# A nanobody at the surface of a fungal nicotinamidase

A phenylalanine projects from a strand of this Mucoromycotina nicotinamidase, and the starting nanobody gathers aliphatic side chains from CDR1 and CDR2 around its ring. All structures and effects described here are computed predictions, and none has been checked by experiment.

Target sequence: MTGKIALIIVDVQNDFLEKGSLAVPDSNVILEPVNQLMIKIKQLGGLVIATQDWHPNNHVSFASNNHKPVFSTHRVEYEGQWMDQIMWPDHCVQNSRGAELSDALDKDRIDYFVKKGLNPQVDSYSAFADNNYSEITELAKILYQHNIDTVYVVGLATDYCVKFTCLDAIKFGFDTVLLTDCTSPVDSIQLEATLNHLKSKGVKMLLSSDVK

Starting nanobody: QVQLVESGGGSVQAGGSLRLSCVASGDTFSITVNGWFRQAPGKEREGVAALLTGSGLKYYADSVKGRFTVSLDNAKNTVYLQMNSLKPEDTALYYCAALVFYYDSSDRPRIEEYWGQGTQVTVSA

Predicted starting complex, target first:
């Protein structure tokens, strides 16, 4: 690697881990590889960024706020755009235990913490932007200010926030690598299709052991 | 495209049981959520049970918790609703629903809903 690198650790939060309100299957297995990867990235002089879903308690994605069944849909309007919104259980509520990064992560090695999903009127899967691109997070600004060429993406879930973060990393102009041993999907049956879609958009697939 | 066909409705006395089936066809690998809804005459449609396909997380309306169970047989592309200890207030037209996440040409997340035609459940006192 001849350019500057960053590691983006997507949403490794208690609500997405095995005992959380939106638990990702087998999610706890990524914790140790991610910690080892942080050590390697810092040794290479790279930047380490963690992202967090960070919803106000009145967030539009919560079934409880819309008086709708969990996993139903609700039509929402934002800035003149009508969208179907999935009704999630309450998760990653600001300042809650569920929104905290896992205690198992070595947080002392993280240079920046980027919060997403703060706007109560629109949902955010990508760490770069909300689902409507109405607001851009601090992530792109941090990466540009540090002259980052290449991003390594890890975290939860492969087929949701990780996927959309990878797609936006390409859109925002970064060489993008998904480290497949440092992520876990909600739906393992669809994992190969997810990876093939990401490859078709220019995302490279590596293992953490391949990071040099 | 996903097509959903419900079956298993009918008439039963209070305290009885029924099992509803919903067979999915078409692009079933894309289904993210399988759900059951119901609508009684003169009332709004309400959610009964739902299942997040990949993780197996299940949610139930408070009125049916402990009596109803949702399940999925992936090999048959069939979602079931086991209804036990039925009450007259469970009388309704029951709908199967599927949610599909997909990506538009700009790689933005989109959601499509698919609905079956419904199967009638009638519970007599």
């Amino acid at each position: 690697m001849t350019g500057k690198i960053a590691l983006i650790i997507v949403d490794v939060q208690n609500d997405f881990l095995e005992k959380g309100s939106l638990a990702v299957p087998d999610s706890n297995v990524i914790l140790e590889p991610v910690n080892q990867l942080m050590i390697k990235i810092k040794q290479l002089g790279g930047l380490v960024i963690a992202t967090q879903d960070w919803h106000p308690n009145n967030h539009v994605s919560f079934a409880s706020n819309n008086h709708k069944p969990v996993f139903s849909t609700h039509r929402v309007e934002y800035e003149g755009q009508w969208m179907d919104q999935i009704m999630w259980p309450d998760h990653c509520v600001q300042n809650s235990r569920g929104a905290e990064l896992s205690d198992a992560l070595d947080k002392d090695r993280i240079d920046y913490f980027v919060k997403k999903g703060l706007n109560p009127q629109v949902d955010s899967y990508s760490a770069f932007a909300d689902n409507n691109y109405s607001e851009i997070t601090e992530l792109a600004k941090i990466l540009y200010q540090h002259n980052i060429d290449t991003v390594y993406v890890v975290g939860l879930a492969t087929d949701y926030c990780v996927k959309f973060t990878c797609l936006d990393a390409i859109k925002f102009g970064f060489d993008t690598v998904l480290l497949t041993d440092c992520t876990s999907p909600v739906d393992s049956i669809q994992l190969e299709a997810t990876l093939n879609h990401l490859k078709s958009k220019g995302v490279k697939m590596l293992l953490s052991s391949d990071v040099k | 495209q996903v097509q959903l066909v419900e079956s298993g409705g009918g008439s039963v006395q209070a305290g009885g049981s029924l099992r509803l089936s919903c067979v999915a066809s078409g692009d079933t690998f894309s289904i993210t959520v399988n759900g059951w809804f119901r609508q009684a005459p003169g009332k709004e449609r309400e959610g009964v049970a739902a299942l997040l396909t990949g993780s197996g997380l299940k949610y139930y309306a408070d009125s049916v918790k402990g009596r109803f169970t949702v399940s999925l047989d992936n090999a048959k592309n069939t979602v079931y609703l086991q209804m036990n200890s039925l009450k007259p207030e469970d009388t309704a037209l029951y709908y199967c629903a599927a949610l599909v996440f997909y990506y538009d040409s700009s790689d933005r997340p989109r959601i499509e809903e698919y609905w079956g035609q419904g199967t009638q459940v009638t519970v007599s006192a």

Numbering is sequential along each chain, with no antibody scheme. The phenylalanine is target Phe71. From beside it, the binder's CDR3 stretches across target Thr73, Ile86 and Tyr160 to helices bearing Phe164 and Lys201. Each mutant is made from, and compared with, the best binder so far, called the working design.

## CDR3 and the target strands

With F101L/E113Q, predicted binding is improved. In CDR3, Phe101 lies against target Ile86 and Tyr160, whereas the smaller leucine keeps only Tyr160. Gln113 preserves the glutamate's hydrogen bond to target Thr73 without its charge, and framework Asn74 gains contact with target Ile189. Either substitution could be responsible, and both enter the working design.

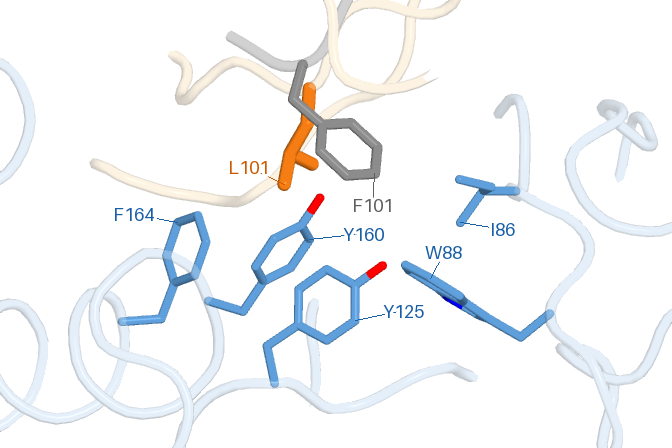
F101L near target Ile86, Tyr125 and Tyr160, with the old side chain gray, the new one orange and target residues blue. Only one of the repeated predictions is pictured each time, with dashes for its possible hydrogen bonds; the text follows the consensus of the predictions, so the two can differ.

T53R/L99I outperforms the working design in silico and is carried forward. In CDR2, Arg53 only grazes target Val186 and Asp187, as threonine does. In CDR3, Ile99 retains leucine's contacts with target Thr73 and Ile86 and adds Ser72, while binder Asp107 loses a hydrogen bond to target His197. Isoleucine's branching may suit the strand surface, although its contribution is not isolated.

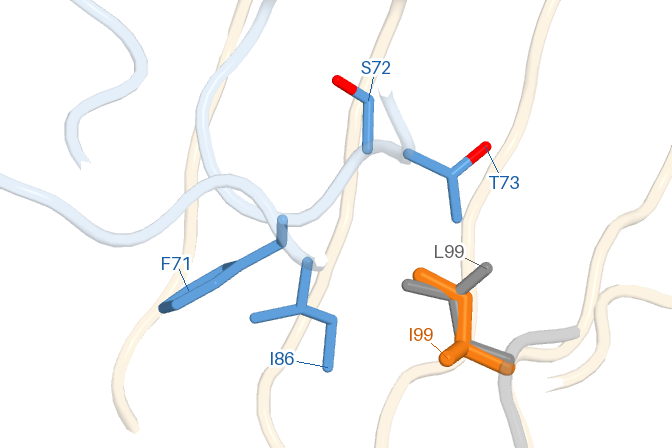
L99I beside target Ser72, Thr73 and Ile86.

I99D/Q113D ranks far lower and is discarded. No reliable bound arrangement emerges, so the new contacts are unknown. Plausibly, a carboxylate is costly to dehydrate where Ile99 meets nonpolar target Ile86, and Asp113 may be too short to hydrogen-bond with target Thr73.

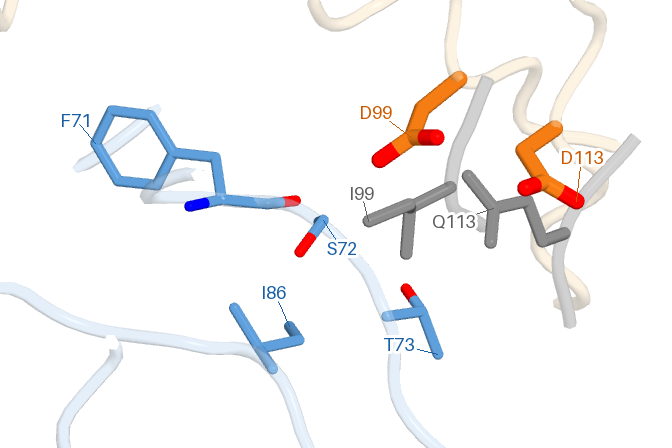
I99D/Q113D with target Phe71, Ser72, Thr73 and Ile86.

T32V/I111V is expected to enhance affinity and becomes the working design. CDR1 position 32 exchanges a hydroxyl for a methyl at the fringe of target Ile86 and Tyr160. In CDR3, Val111 keeps target Asp84 and Ile86 but gives up Thr73 and Gln85, and binder Arg110 loses its hydrogen bond to the target Asn131 backbone. These losses do not explain the improvement.

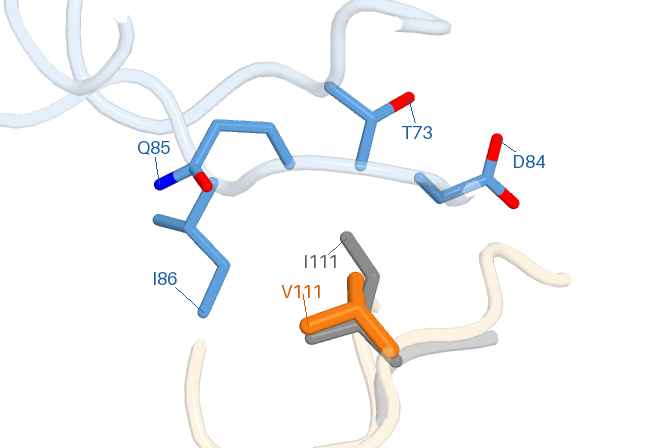
I111V beside target Thr73, Asp84, Gln85 and Ile86.

## CDR1, CDR2 and the surroundings of target Phe71

F29V/S55Y scores below the working design. In CDR1, valine retains little of phenylalanine's contact with target Gln190. In CDR2, Tyr55 rests on target Pro25, which serine hardly reaches, but binder Leu57 loses target Leu22. The new ring may disturb its neighbor, though either substitution could carry the cost.

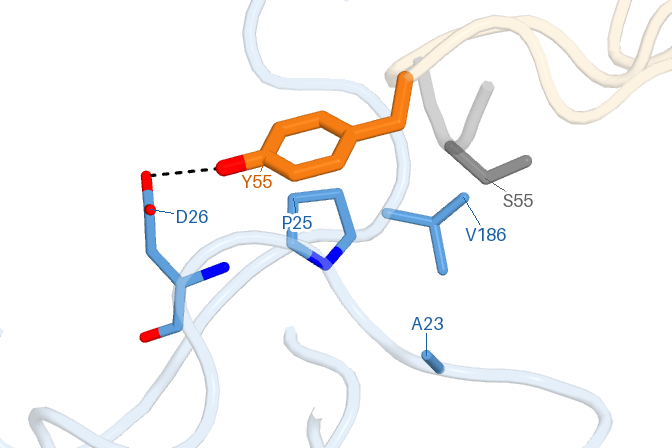
S55Y near target Ala23, Pro25 and Val186.

Y59K/Y102T leaves predicted binding essentially unchanged and is not kept. CDR2 Tyr59 covers target Pro69 and Val70, while lysine meets Val70 and Phe71, its methylene chain perhaps standing in for the ring. CDR3 position 102 goes from no stable contact to brushing target Phe164.

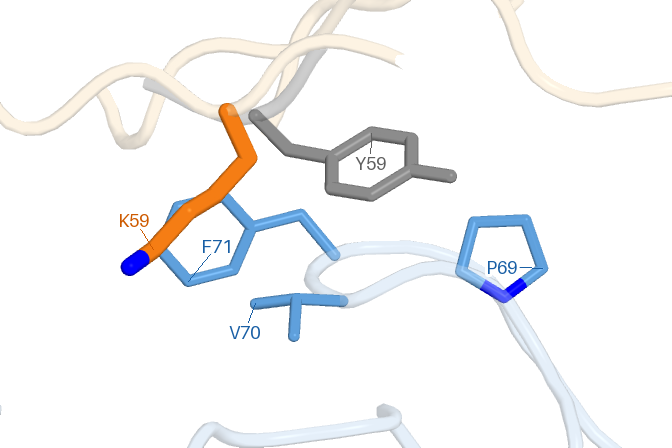
Y59K beside target Pro69, Val70 and Phe71.

For R53Y/L57F, predicted binding is reduced. Position 53 stays peripheral. Phe57 keeps leucine's contacts with target Leu22 and Phe71 and spreads onto Ser21 and Ala23. The broader contact does not account for the decline, but a rigid ring may fit between loop and strand less comfortably than leucine.

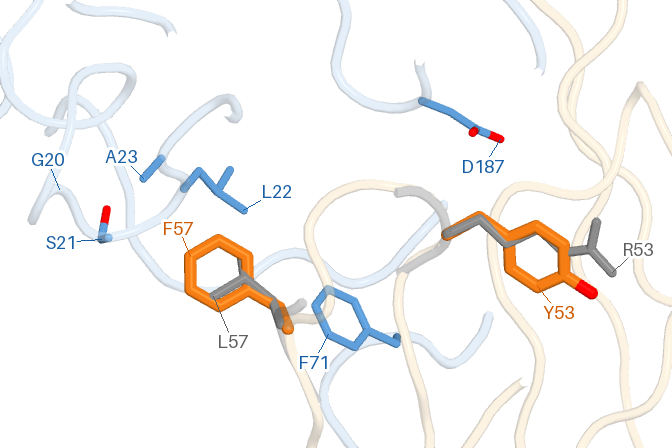
R53Y/L57F with target Ser21, Leu22, Ala23, Phe71 and Asp187.

F29I/Q113E ranks about level with the working design, which stays in place. Ile29 maintains contact with target Gln190 and adds a backbone hydrogen bond to it. Glu113 bonds to target Thr73 just as glutamine does, suggesting that charge matters little there.

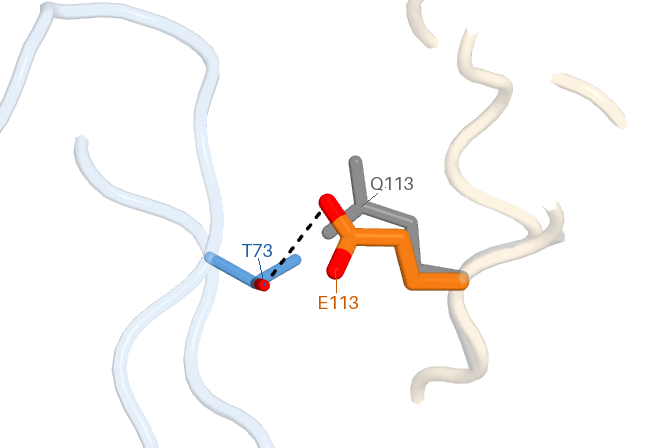
Q113E beside target Thr73.

F29L/Y59W has little effect on expected affinity. Leu29 trades the ring's contact with target Gln190 for a backbone hydrogen bond, which needs no particular side chain. Trp59 covers the same target Pro69 and Val70 as tyrosine, so its larger ring finds no new partner.

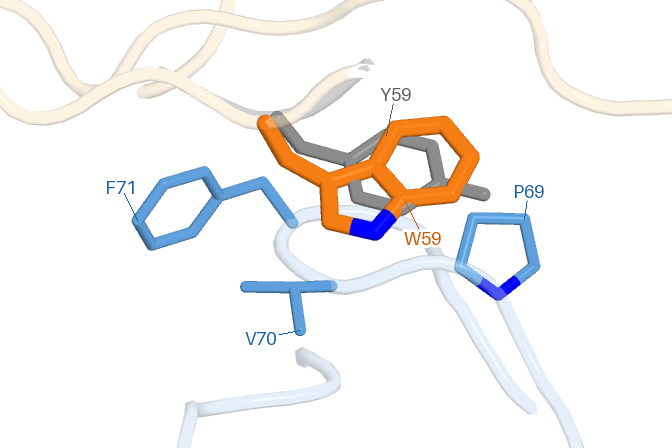
Y59W beside target Pro69, Val70 and Phe71.

F29S/K58H scores about the same as the working design. Ser29 scarcely reaches target Gln190, and CDR2 position 58 skims target Phe71 as either lysine or histidine, while binder Ala50 loses that ring. Hydrophobic bulk at position 29 appears dispensable.

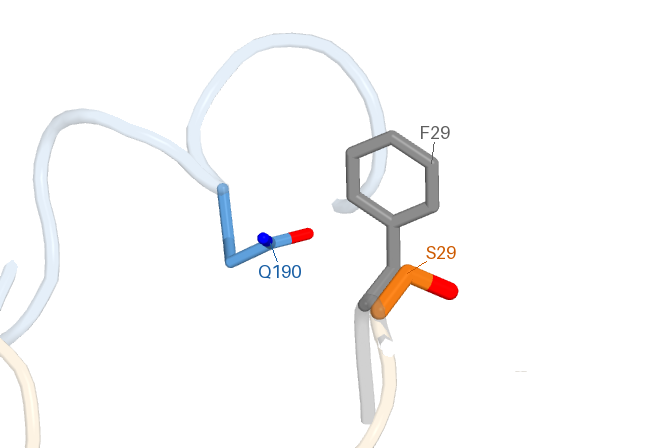
F29S beside target Gln190.

With T28V/F29R, predicted binding is effectively unchanged. CDR1 position 28 loses its faint contact with target Gln190, and Arg29 lies against that residue as phenylalanine does. Tolerance of a charge suggests that this edge remains open to solvent.

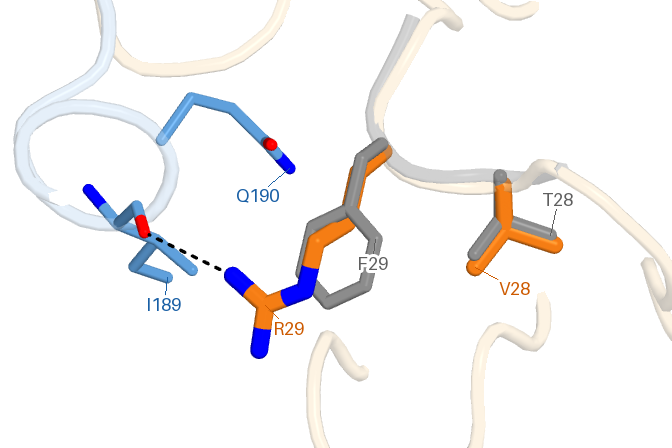
T28V/F29R near target Ile189 and Gln190.

L52F/S55Y underperforms in silico. In CDR2, Phe52 keeps target Phe71 and Trp88 but exchanges Val186 for Tyr160, while Tyr55 spreads over target Leu22, Ala23, Val24, Trp88 and Val186. Binder Ala50 loses target Phe71, and binder Leu57 loses target Leu22. Both Tyr55 mutants share that last loss, consistent with added bulk displacing an existing fit.

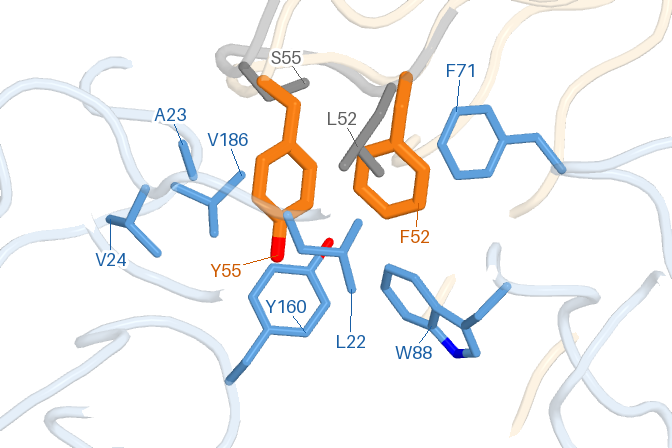
L52F/S55Y among target Leu22, Phe71, Trp88, Tyr160 and Val186.

## The target helices and the loop at Tyr160

Y59H/S106Y ranks alongside the working design without replacing it. The smaller His59 holds target Val70 but releases Pro69. CDR3 position 106 hydrogen-bonds to target Lys171 through its backbone in both designs, which may explain why a much larger side chain is tolerated.

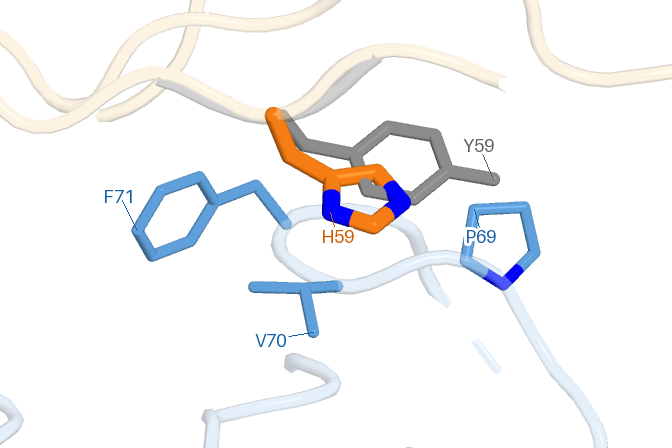
Y59H beside target Pro69, Val70 and Phe71.

G54S/D107Y is expected to reduce affinity sharply. CDR3 Asp107 contacts target Leu167 and forms a salt bridge with Lys201. Tyrosine instead meets target Lys171 and makes a backbone hydrogen bond to Tyr133. In CDR2, position 54 shifts its light contacts from target Pro25 and Asp187 toward Asp159 and Tyr160, and binder Leu52 loses target Val186. Either the missing salt bridge or the loss of glycine's compactness and flexibility could be costly.

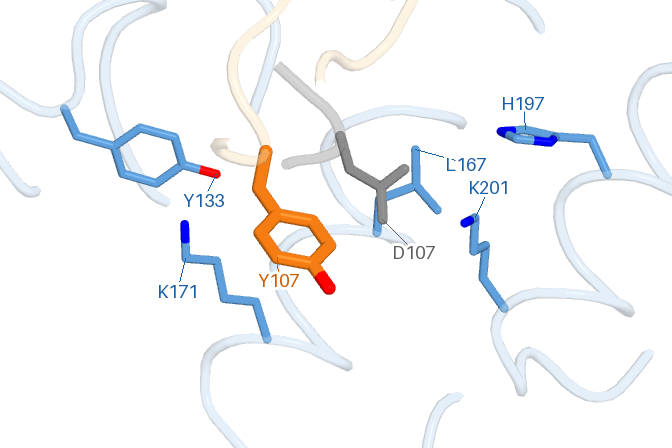
D107Y among target Tyr133, Leu167, Lys171 and Lys201.

D107F/V111Y leaves predicted binding about where it is. Phe107 lies along target Leu167, Lys171 and Lys201 with no salt bridge. Tyr111 keeps target Ile86, leaves Asp84 and hydrogen-bonds to Tyr125. The salt bridge thus seems replaceable, at least in this pairing, which casts suspicion on Ser54 in the preceding mutant.

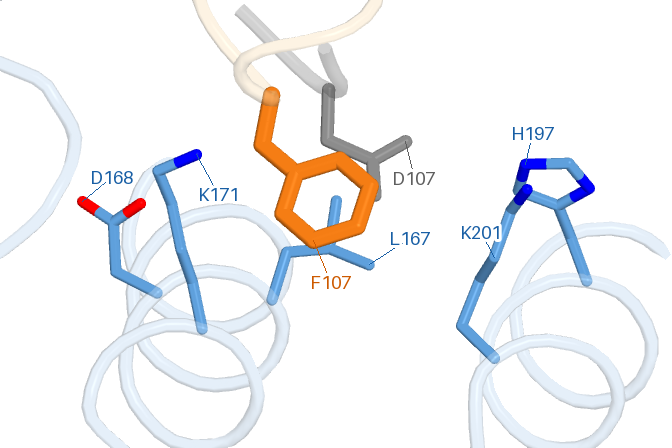
D107F among target Leu167, Lys171 and Lys201.

G54I/Y103F scores far below the working design. In CDR3, Phe103 keeps target Lys163, Phe164 and His197 and adds Leu167, but lacks tyrosine's hydrogen bond to His197. Ile54 presses against target Asp159 and Tyr160, and binder Leu52 again loses target Val186. The recurrence suggests that a side chain at 54 unsettles CDR2, though the lost hydroxyl may also matter.

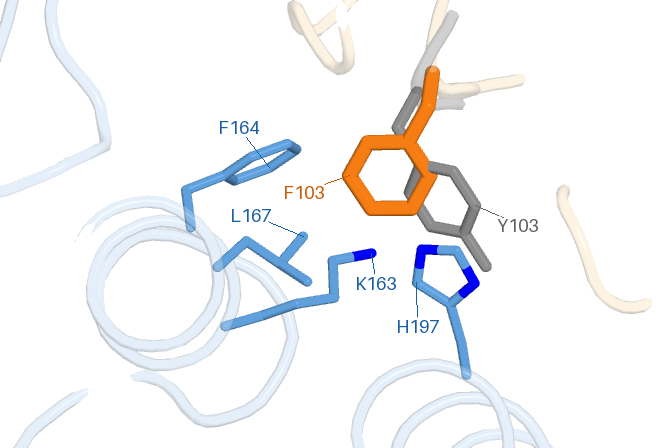
Y103F among target Lys163, Phe164, Leu167 and His197.

## Nonpolar contacts at target Tyr160 and Phe71

V32L/K58F performs much like the working design in silico. The longer Leu32 reaches target Tyr160, but binder Leu101 loses target Tyr160 and Tyr125 while gaining Phe164, so the changes may cancel. Phe58, like lysine, remains at the margin of target Phe71.

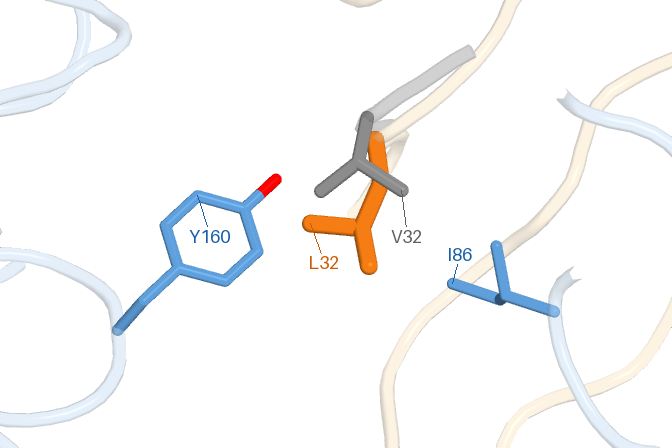
V32L near target Ile86 and Tyr160.

L57M/Q113H makes no appreciable difference to predicted binding. Flexible methionine reproduces leucine's contacts with target Leu22 and Phe71, and histidine preserves the hydrogen bond to target Thr73. Each appears to supply the same chemistry as the residue it replaces.

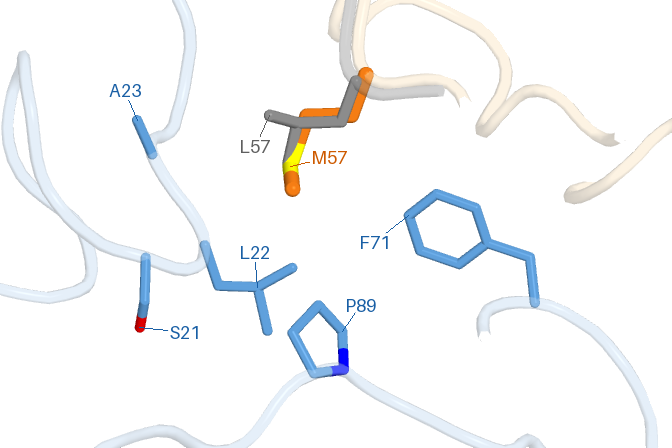
L57M beside target Leu22 and Phe71.

## What the site favors

The best design overall carries T32V/T53R/L99I/F101L/I111V/E113Q. It ranks far higher than the starting nanobody, and its interface is predicted with confidence.

Final sequence: QVQLVESGGGSVQAGGSLRLSCVASGDTFSIVVNGWFRQAPGKEREGVAALLRGSGLKYYADSVKGRFTVSLDNAKNTVYLQMNSLKPEDTALYYCAAIVLYYDSSDRPRVEQYWGQGTQVTVSA

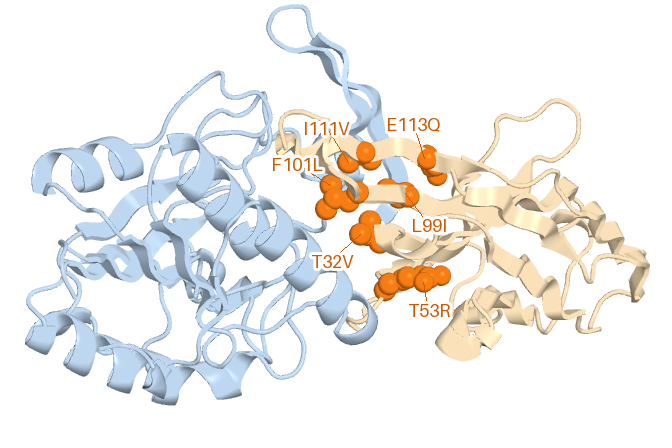
The final complex, with the target pale blue, the binder pale orange and side chains that differ from the start as orange spheres.

Because substitutions come in pairs, preferences at single positions remain inferences. The predictions favor modest aliphatic side chains around target Phe71, supplied by binder Val33, Ala50, Leu52 and Leu57, with methionine acceptable at 57. They favor similar chemistry in CDR3, where Ile99 and Val111 meet target Ile86, and Leu101 meets target Tyr125 and Tyr160.

Binder position 113 suits a hydrogen-bonding partner for target Thr73, whether glutamine, glutamate or histidine. Against the target helices, binder Tyr103 is worth retaining, while 107 accepts aspartate or, alongside Tyr111, phenylalanine. Binder positions 29, 58 and 59 tolerate varied chemistry with no predicted gain.

The predictions disfavor mutants that replace Gly54, put aspartates at 99 and 113 together, or add aromatic bulk at CDR2 positions 52, 53, 55 and 57, even when those rings touch more of the target.